The starting design is a nanobody that sits against a mostly helical surface of an ArsR family transcriptional regulator from Corynebacterium matruchotii.

Target sequence: MEPAILPQPDANDVLLSRILYVLAEPARLYIFTRLVTNGTVSCLDIADELNLHKSTVSHHLKIFREAGLTTTTVVGRDRKVSFRRAELDARFPGLVDALYAGAQLESLRERP

Starting nanobody: QVQLVETGGGLVQPGGSLRLSCTASGFPFSILAMNWVRQAPGKGLEWLSGINGDGKFTSYADSVKGRFTISRDNAKNTLYLQMNSLQPDDTAVYFCARSKPILSGRGLRKLNYWGQGTQVTVSS

Residues are numbered sequentially along each chain, not by an antibody scheme. The binder's CDR2 loop lies along the target helix bearing Tyr100, Gln104 and Leu105. CDR1 touches target Arg34, CDR3 reaches target Ala27, Tyr30, Leu50, Glu106 and Ser107, and framework Trp47 rests against target Glu110. All structures and binding effects here are computed predictions, not laboratory measurements. Each trial is compared with the baseline, the best design so far.

Binder Phe57 in CDR2 lies against target Tyr100, Ala101, Gln104 and Leu105. What does adding a hydroxyl through Phe57Tyr do?

Result: Predicted affinity increases, and Tyr57 enters the baseline. The ring keeps all those contacts except Tyr100 and shows no new hydrogen bond, so the contacts leave the gain unexplained.

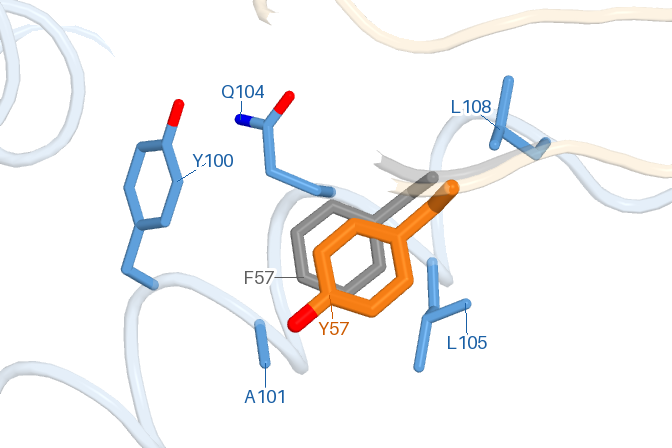
Phe57Tyr, with the old side chain gray, the new one orange, and target Tyr100, Ala101, Gln104 and Leu105 blue. Only one of the repeated predictions is pictured each time, with dashes for its possible hydrogen bonds; the text follows the consensus of the predictions, so the two can differ.

In CDR1, binder Ile31 touches target Arg34. How does the larger side chain of Ile31Tyr fare?

Result: Predicted affinity is about the same, so Ile31 stays. Tyrosine reaches target Asn38 and Glu49 as well as Arg34, a reminder that wider contact need not improve a design.

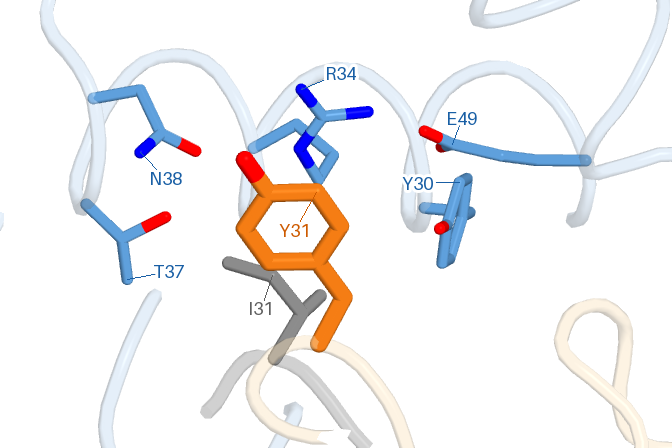
Ile31Tyr beside target Arg34, Asn38 and Glu49.

Binder Asn52 in CDR2 rests against target Gln104 and hydrogen-bonds to it. What follows from shortening it with Asn52Ser?

Result: The replacement is expected to help and is kept. Ser52 still touches Gln104 without the hydrogen bond, while the backbone of binder Gly53 gains one to that residue. Binder Ala33 and Trp47 now meet target Ser107 and Arg111 respectively, though binder Asp54 loses its bond to target Tyr100. The smaller residue may let the loop settle closer.

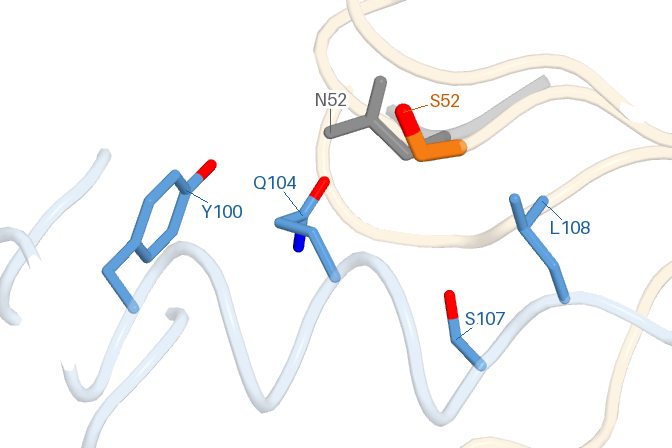
Asn52Ser near target Tyr100, Gln104 and Ser107.

Binder Tyr57 now contacts target Gln104 and Leu105, while Pro101 in CDR3 meets target Tyr30 and Leu50. What if Tyr57Trp and Pro101Asp come together?

Result: Predicted affinity decreases sharply, and the pair is dropped. No reliable binding arrangement emerges. A bulkier ring or a charge beside hydrophobic residues could be responsible, but their effects cannot be separated.

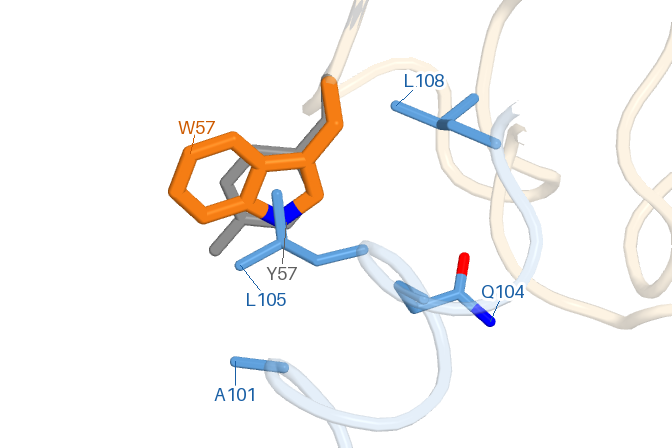
Tyr57Trp, laid onto the earlier design's pose, near target Gln104 and Leu105.

Binder Asp54 in CDR2 touches target Gln104 and bonds to it through the backbone. Does Asp54Thr matter?

Result: It is expected to hurt greatly, so Asp54 remains. The variant cannot be placed on the target with confidence. Threonine's branched side chain may disfavor the turn that presents the backbone to Gln104.

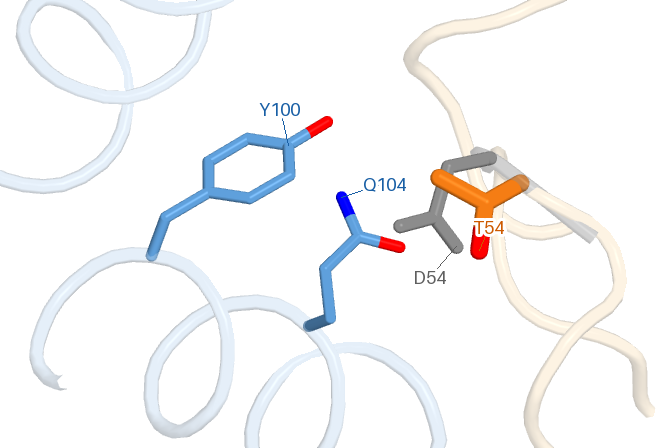
Asp54Thr with target Tyr100 and Gln104.

Binder Ala33 in CDR1 sits against target Ser107. What happens with the long, charged replacement Ala33Lys?

Result: Predicted affinity decreases, and alanine stays. Lysine touches target Ser107 and Leu108 and bonds to the Ser107 backbone, but binder Asp54 loses its backbone bond to target Gln104. Making room for lysine may shift the binder.

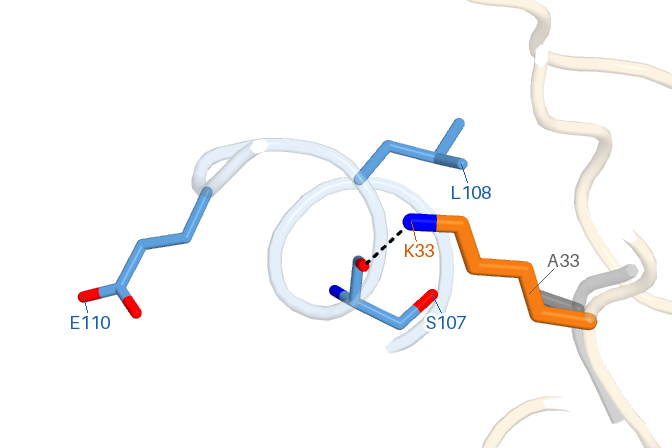
Ala33Lys beside target Ser107, Leu108 and Glu110.

In CDR3, binder Leu103 leans on target Glu106 and Ser107. What is the effect of Leu103Asp?

Result: Little changes in predicted affinity, and the baseline stands. Aspartate makes no lasting contact, binder Ala33 leaves target Ser107, and binder Arg106 approaches the like-charged target Arg109. The contacts do not explain why this is tolerated.

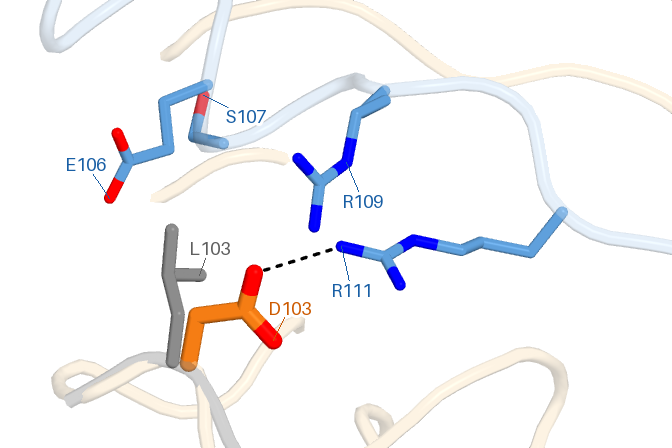
Leu103Asp near target Glu106, Ser107 and Arg109.

Binder Pro101 lies against target Tyr30 and Leu50. How does the nonpolar replacement Pro101Leu compare?

Result: It is expected to hurt and is set aside. Leucine keeps both contacts and adds target Glu49, while binder Trp47 loses target Arg111. Proline's compact, rigid ring may hold CDR3 in a suitable shape.

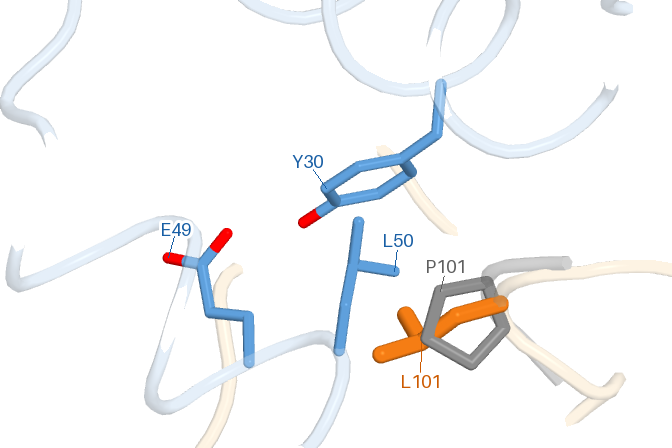
Pro101Leu with target Tyr30, Glu49 and Leu50.

Binder Tyr57 touches target Gln104 and Leu105, whereas Gly107 in CDR3 has no stable target contact. What do Tyr57Arg and Gly107Ile do together?

Result: A large decrease in predicted affinity rules out the pair, and its position on the target is uncertain. Losing the aromatic ring, restricting a flexible glycine site, or both could account for it.

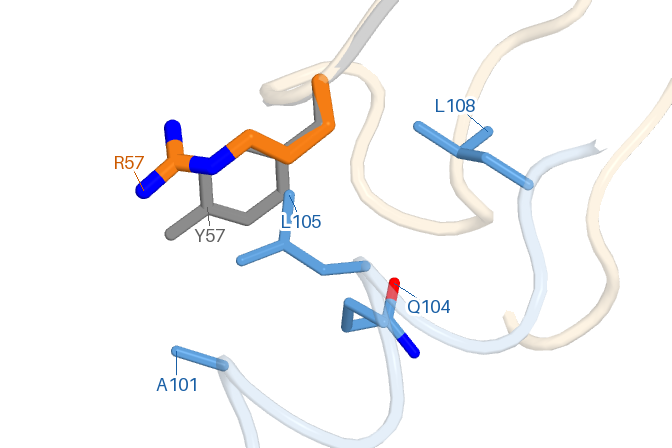
Tyr57Arg, laid onto the earlier design's pose, near target Ala101, Gln104 and Leu105.

Binder Asn35 in CDR1 has no steady partner on the target. What if Asn35Gln accompanies Tyr57Met, which replaces the ring lying on target Gln104 and Leu105?

Result: The combination is expected to hurt badly and is not kept. Gln35 only grazes target Ser107 and Leu108, and Met57 touches target Ala101 and Leu105 but not Gln104. That loss may matter, though neither replacement is tested alone.

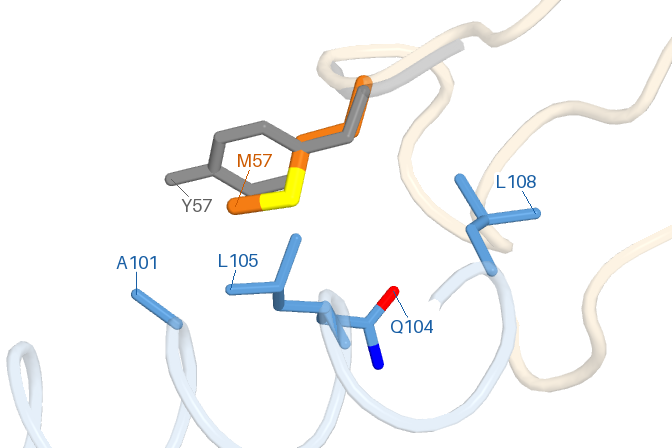
Tyr57Met beside target Ala101, Gln104 and Leu105.

The binder's own Leu108, in CDR3, makes no consistent target contact. Does Leu108Phe make a difference?

Result: Predicted affinity increases, and Phe108 joins the baseline. Its ring reaches target Pro112, plausibly because a flat aromatic face pairs well with a proline ring.

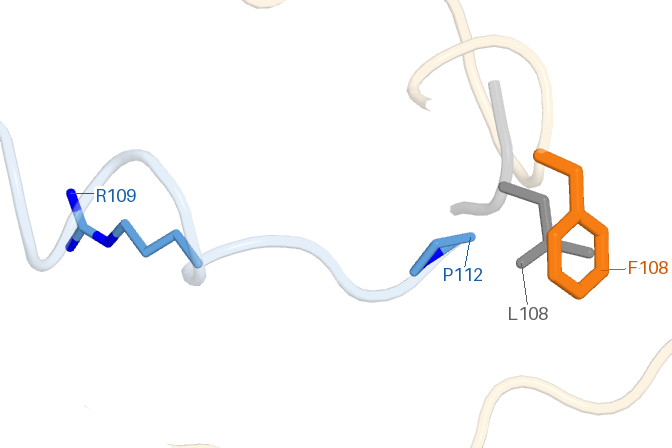
Binder Leu108Phe near target Arg109 and Pro112.

Binder Lys110 in CDR3 just brushes target Glu110 and Arg111. What comes of Lys110Arg, which keeps the positive charge?

Result: Predicted affinity holds roughly level, leaving the baseline unchanged. Arginine skims target Glu106 and Arg109, and binder Trp47 loses contact with target Pro112. One marginal arrangement seems to replace another.

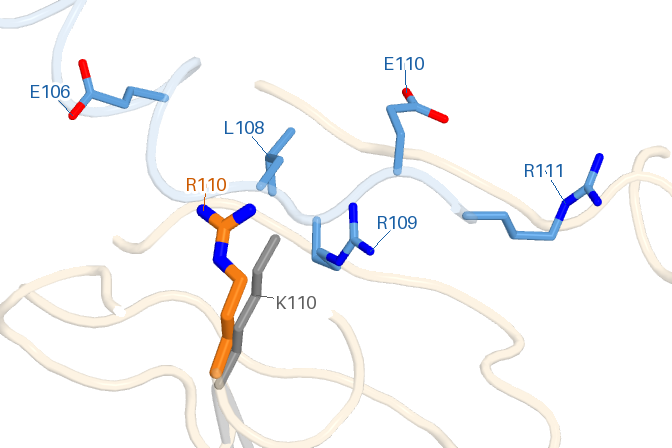
Lys110Arg among target Glu106, Arg109, Glu110 and Arg111.

With Phe108 in the baseline, binder Ala33 still touches target Ser107. How does Ala33Lys fare in this setting?

Result: Again it is expected to hurt and is dropped. Lysine now touches target Leu108 and bonds to its backbone. Binder Leu103 trades target Ser107 for Glu110, and binder Lys110 bonds to the backbone of target Arg111. The new bonds apparently do not repay the disturbed fit.

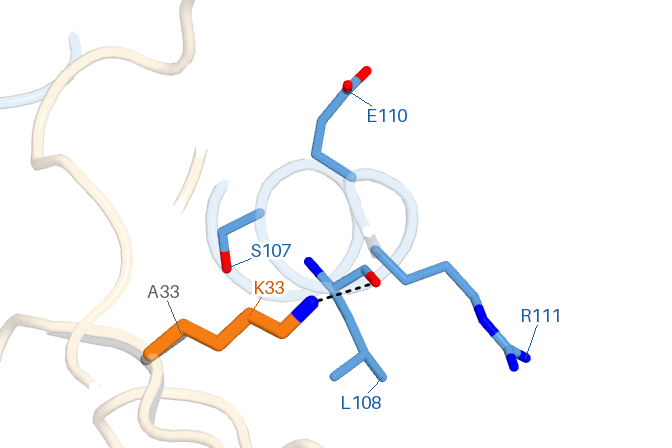
Ala33Lys with target Ser107, Leu108, Glu110 and Arg111.

Binder Ser99 in CDR3 lacks a steady target contact, and binder Lys110 only grazes target Glu110 and Arg111. What happens when Ser99Asn is paired with Lys110Arg?

Result: The pair is expected to help, and both are carried forward. Asn99 hydrogen-bonds to the backbone of target Ser107, and Arg110 to that of target Glu106. These lie at a helix end, where carbonyls are often free to accept bonds. Since Lys110Arg alone changes little, the gain probably needs Asn99, by itself or in cooperation with arginine.

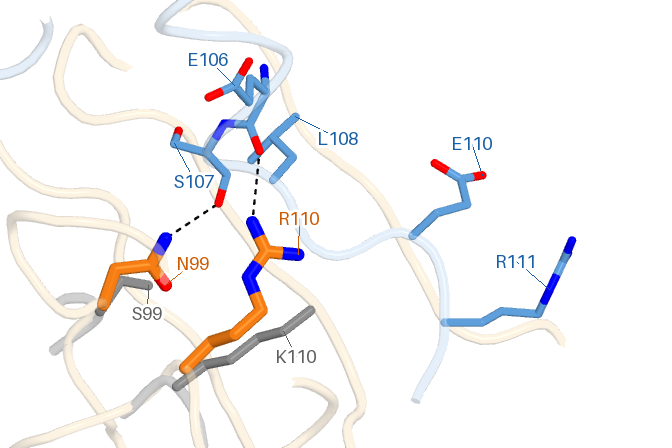
Ser99Asn and Lys110Arg near target Glu106, Ser107 and Leu108.

Binder Gly107 still has no lasting contact with the target. What does the small replacement Gly107Ser do?

Result: Predicted affinity decreases, so glycine stays. Serine finds no steady partner either, although binder Tyr57 gains contact with target Ala101. The contacts offer no explanation, but the loop may need a backbone shape that glycine adopts more easily.

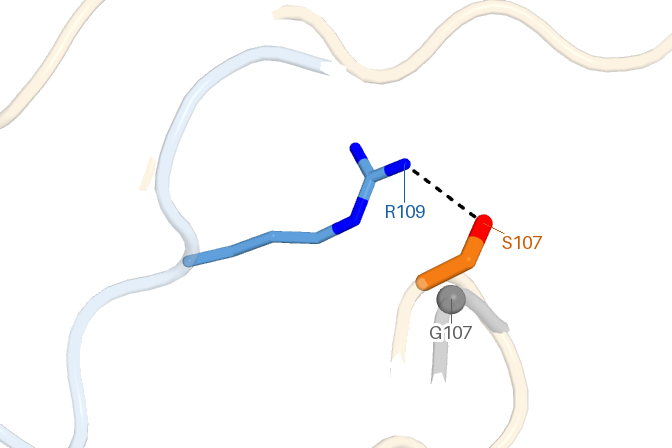
Binder Gly107Ser with target Arg109.

Binder Tyr57 rests on target Gln104 and Leu105, and Ile102 in CDR3 on target Pro26, Ala27 and Leu50. What follows from Tyr57Pro with Ile102Thr?

Result: Predicted affinity decreases steeply, and neither is kept. Pro57 retains both contacts and adds target Leu108, while Thr102 keeps only Pro26. Proline may distort CDR2 and threonine gives up hydrophobic contact, but the share of each is unknown.

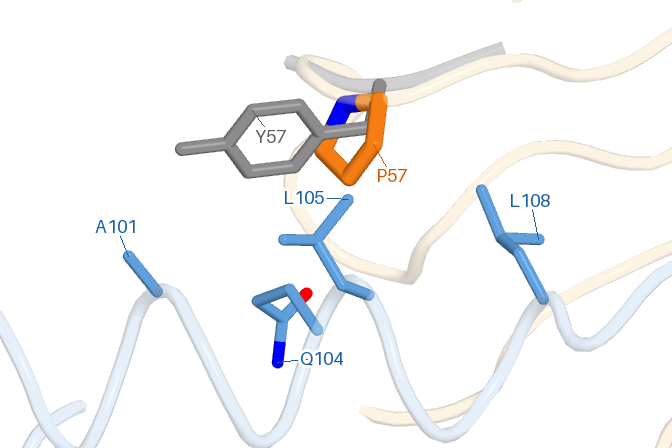
Tyr57Pro beside target Gln104, Leu105 and Leu108.

The best design overall carries Asn52Ser, Phe57Tyr, Ser99Asn, Leu108Phe and Lys110Arg. Its modelled interface is confident, and it is predicted to bind far better than the start.

Final nanobody: QVQLVETGGGLVQPGGSLRLSCTASGFPFSILAMNWVRQAPGKGLEWLSGISGDGKYTSYADSVKGRFTISRDNAKNTLYLQMNSLQPDDTAVYFCARNKPILSGRGFRRLNYWGQGTQVTVSS

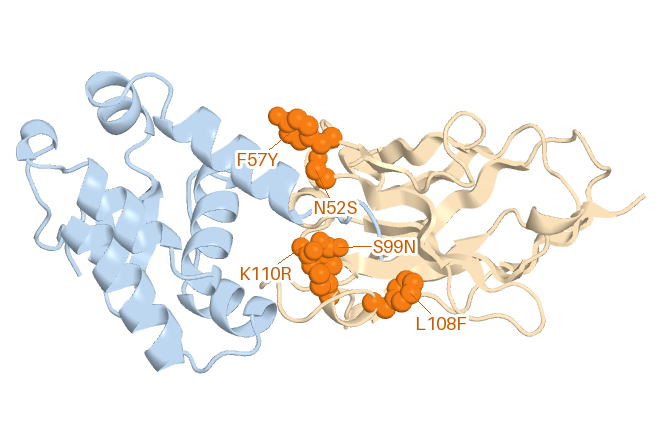
The whole final complex, with the target pale blue, the binder pale orange and side chains that differ from the start as orange spheres.

Against this target, the predictions favor a CDR2 fitted closely around target Gln104: a small serine at binder position 52, backbone hydrogen bonds from Gly53 and Asp54, and a tyrosine at 57 that also covers target Leu105. At the end of that helix, they favor hydrogen-bond donors, binder Asn99 together with Arg110, directed at the target backbone.

Nonpolar side chains carry much of the rest. Binder Pro101 and Ile102 cover the patch formed by target Pro26, Ala27, Tyr30 and Leu50, while binder Trp47 lies against the target loop containing Pro112. An aromatic residue at binder 108 is also favored, although its contact with Pro112 is not evident in the final complex. Binder positions 31 and 103 tolerate the replacements tried.

The predictions argue against lysine at binder 33, threonine at 54, leucine at 101 and serine at 107, even where new contacts appear. Every variant that gives up Tyr57 is expected to bind far worse, though each also carries a second replacement. Overall, they favor preserving loop shape and close fit over simply adding contact.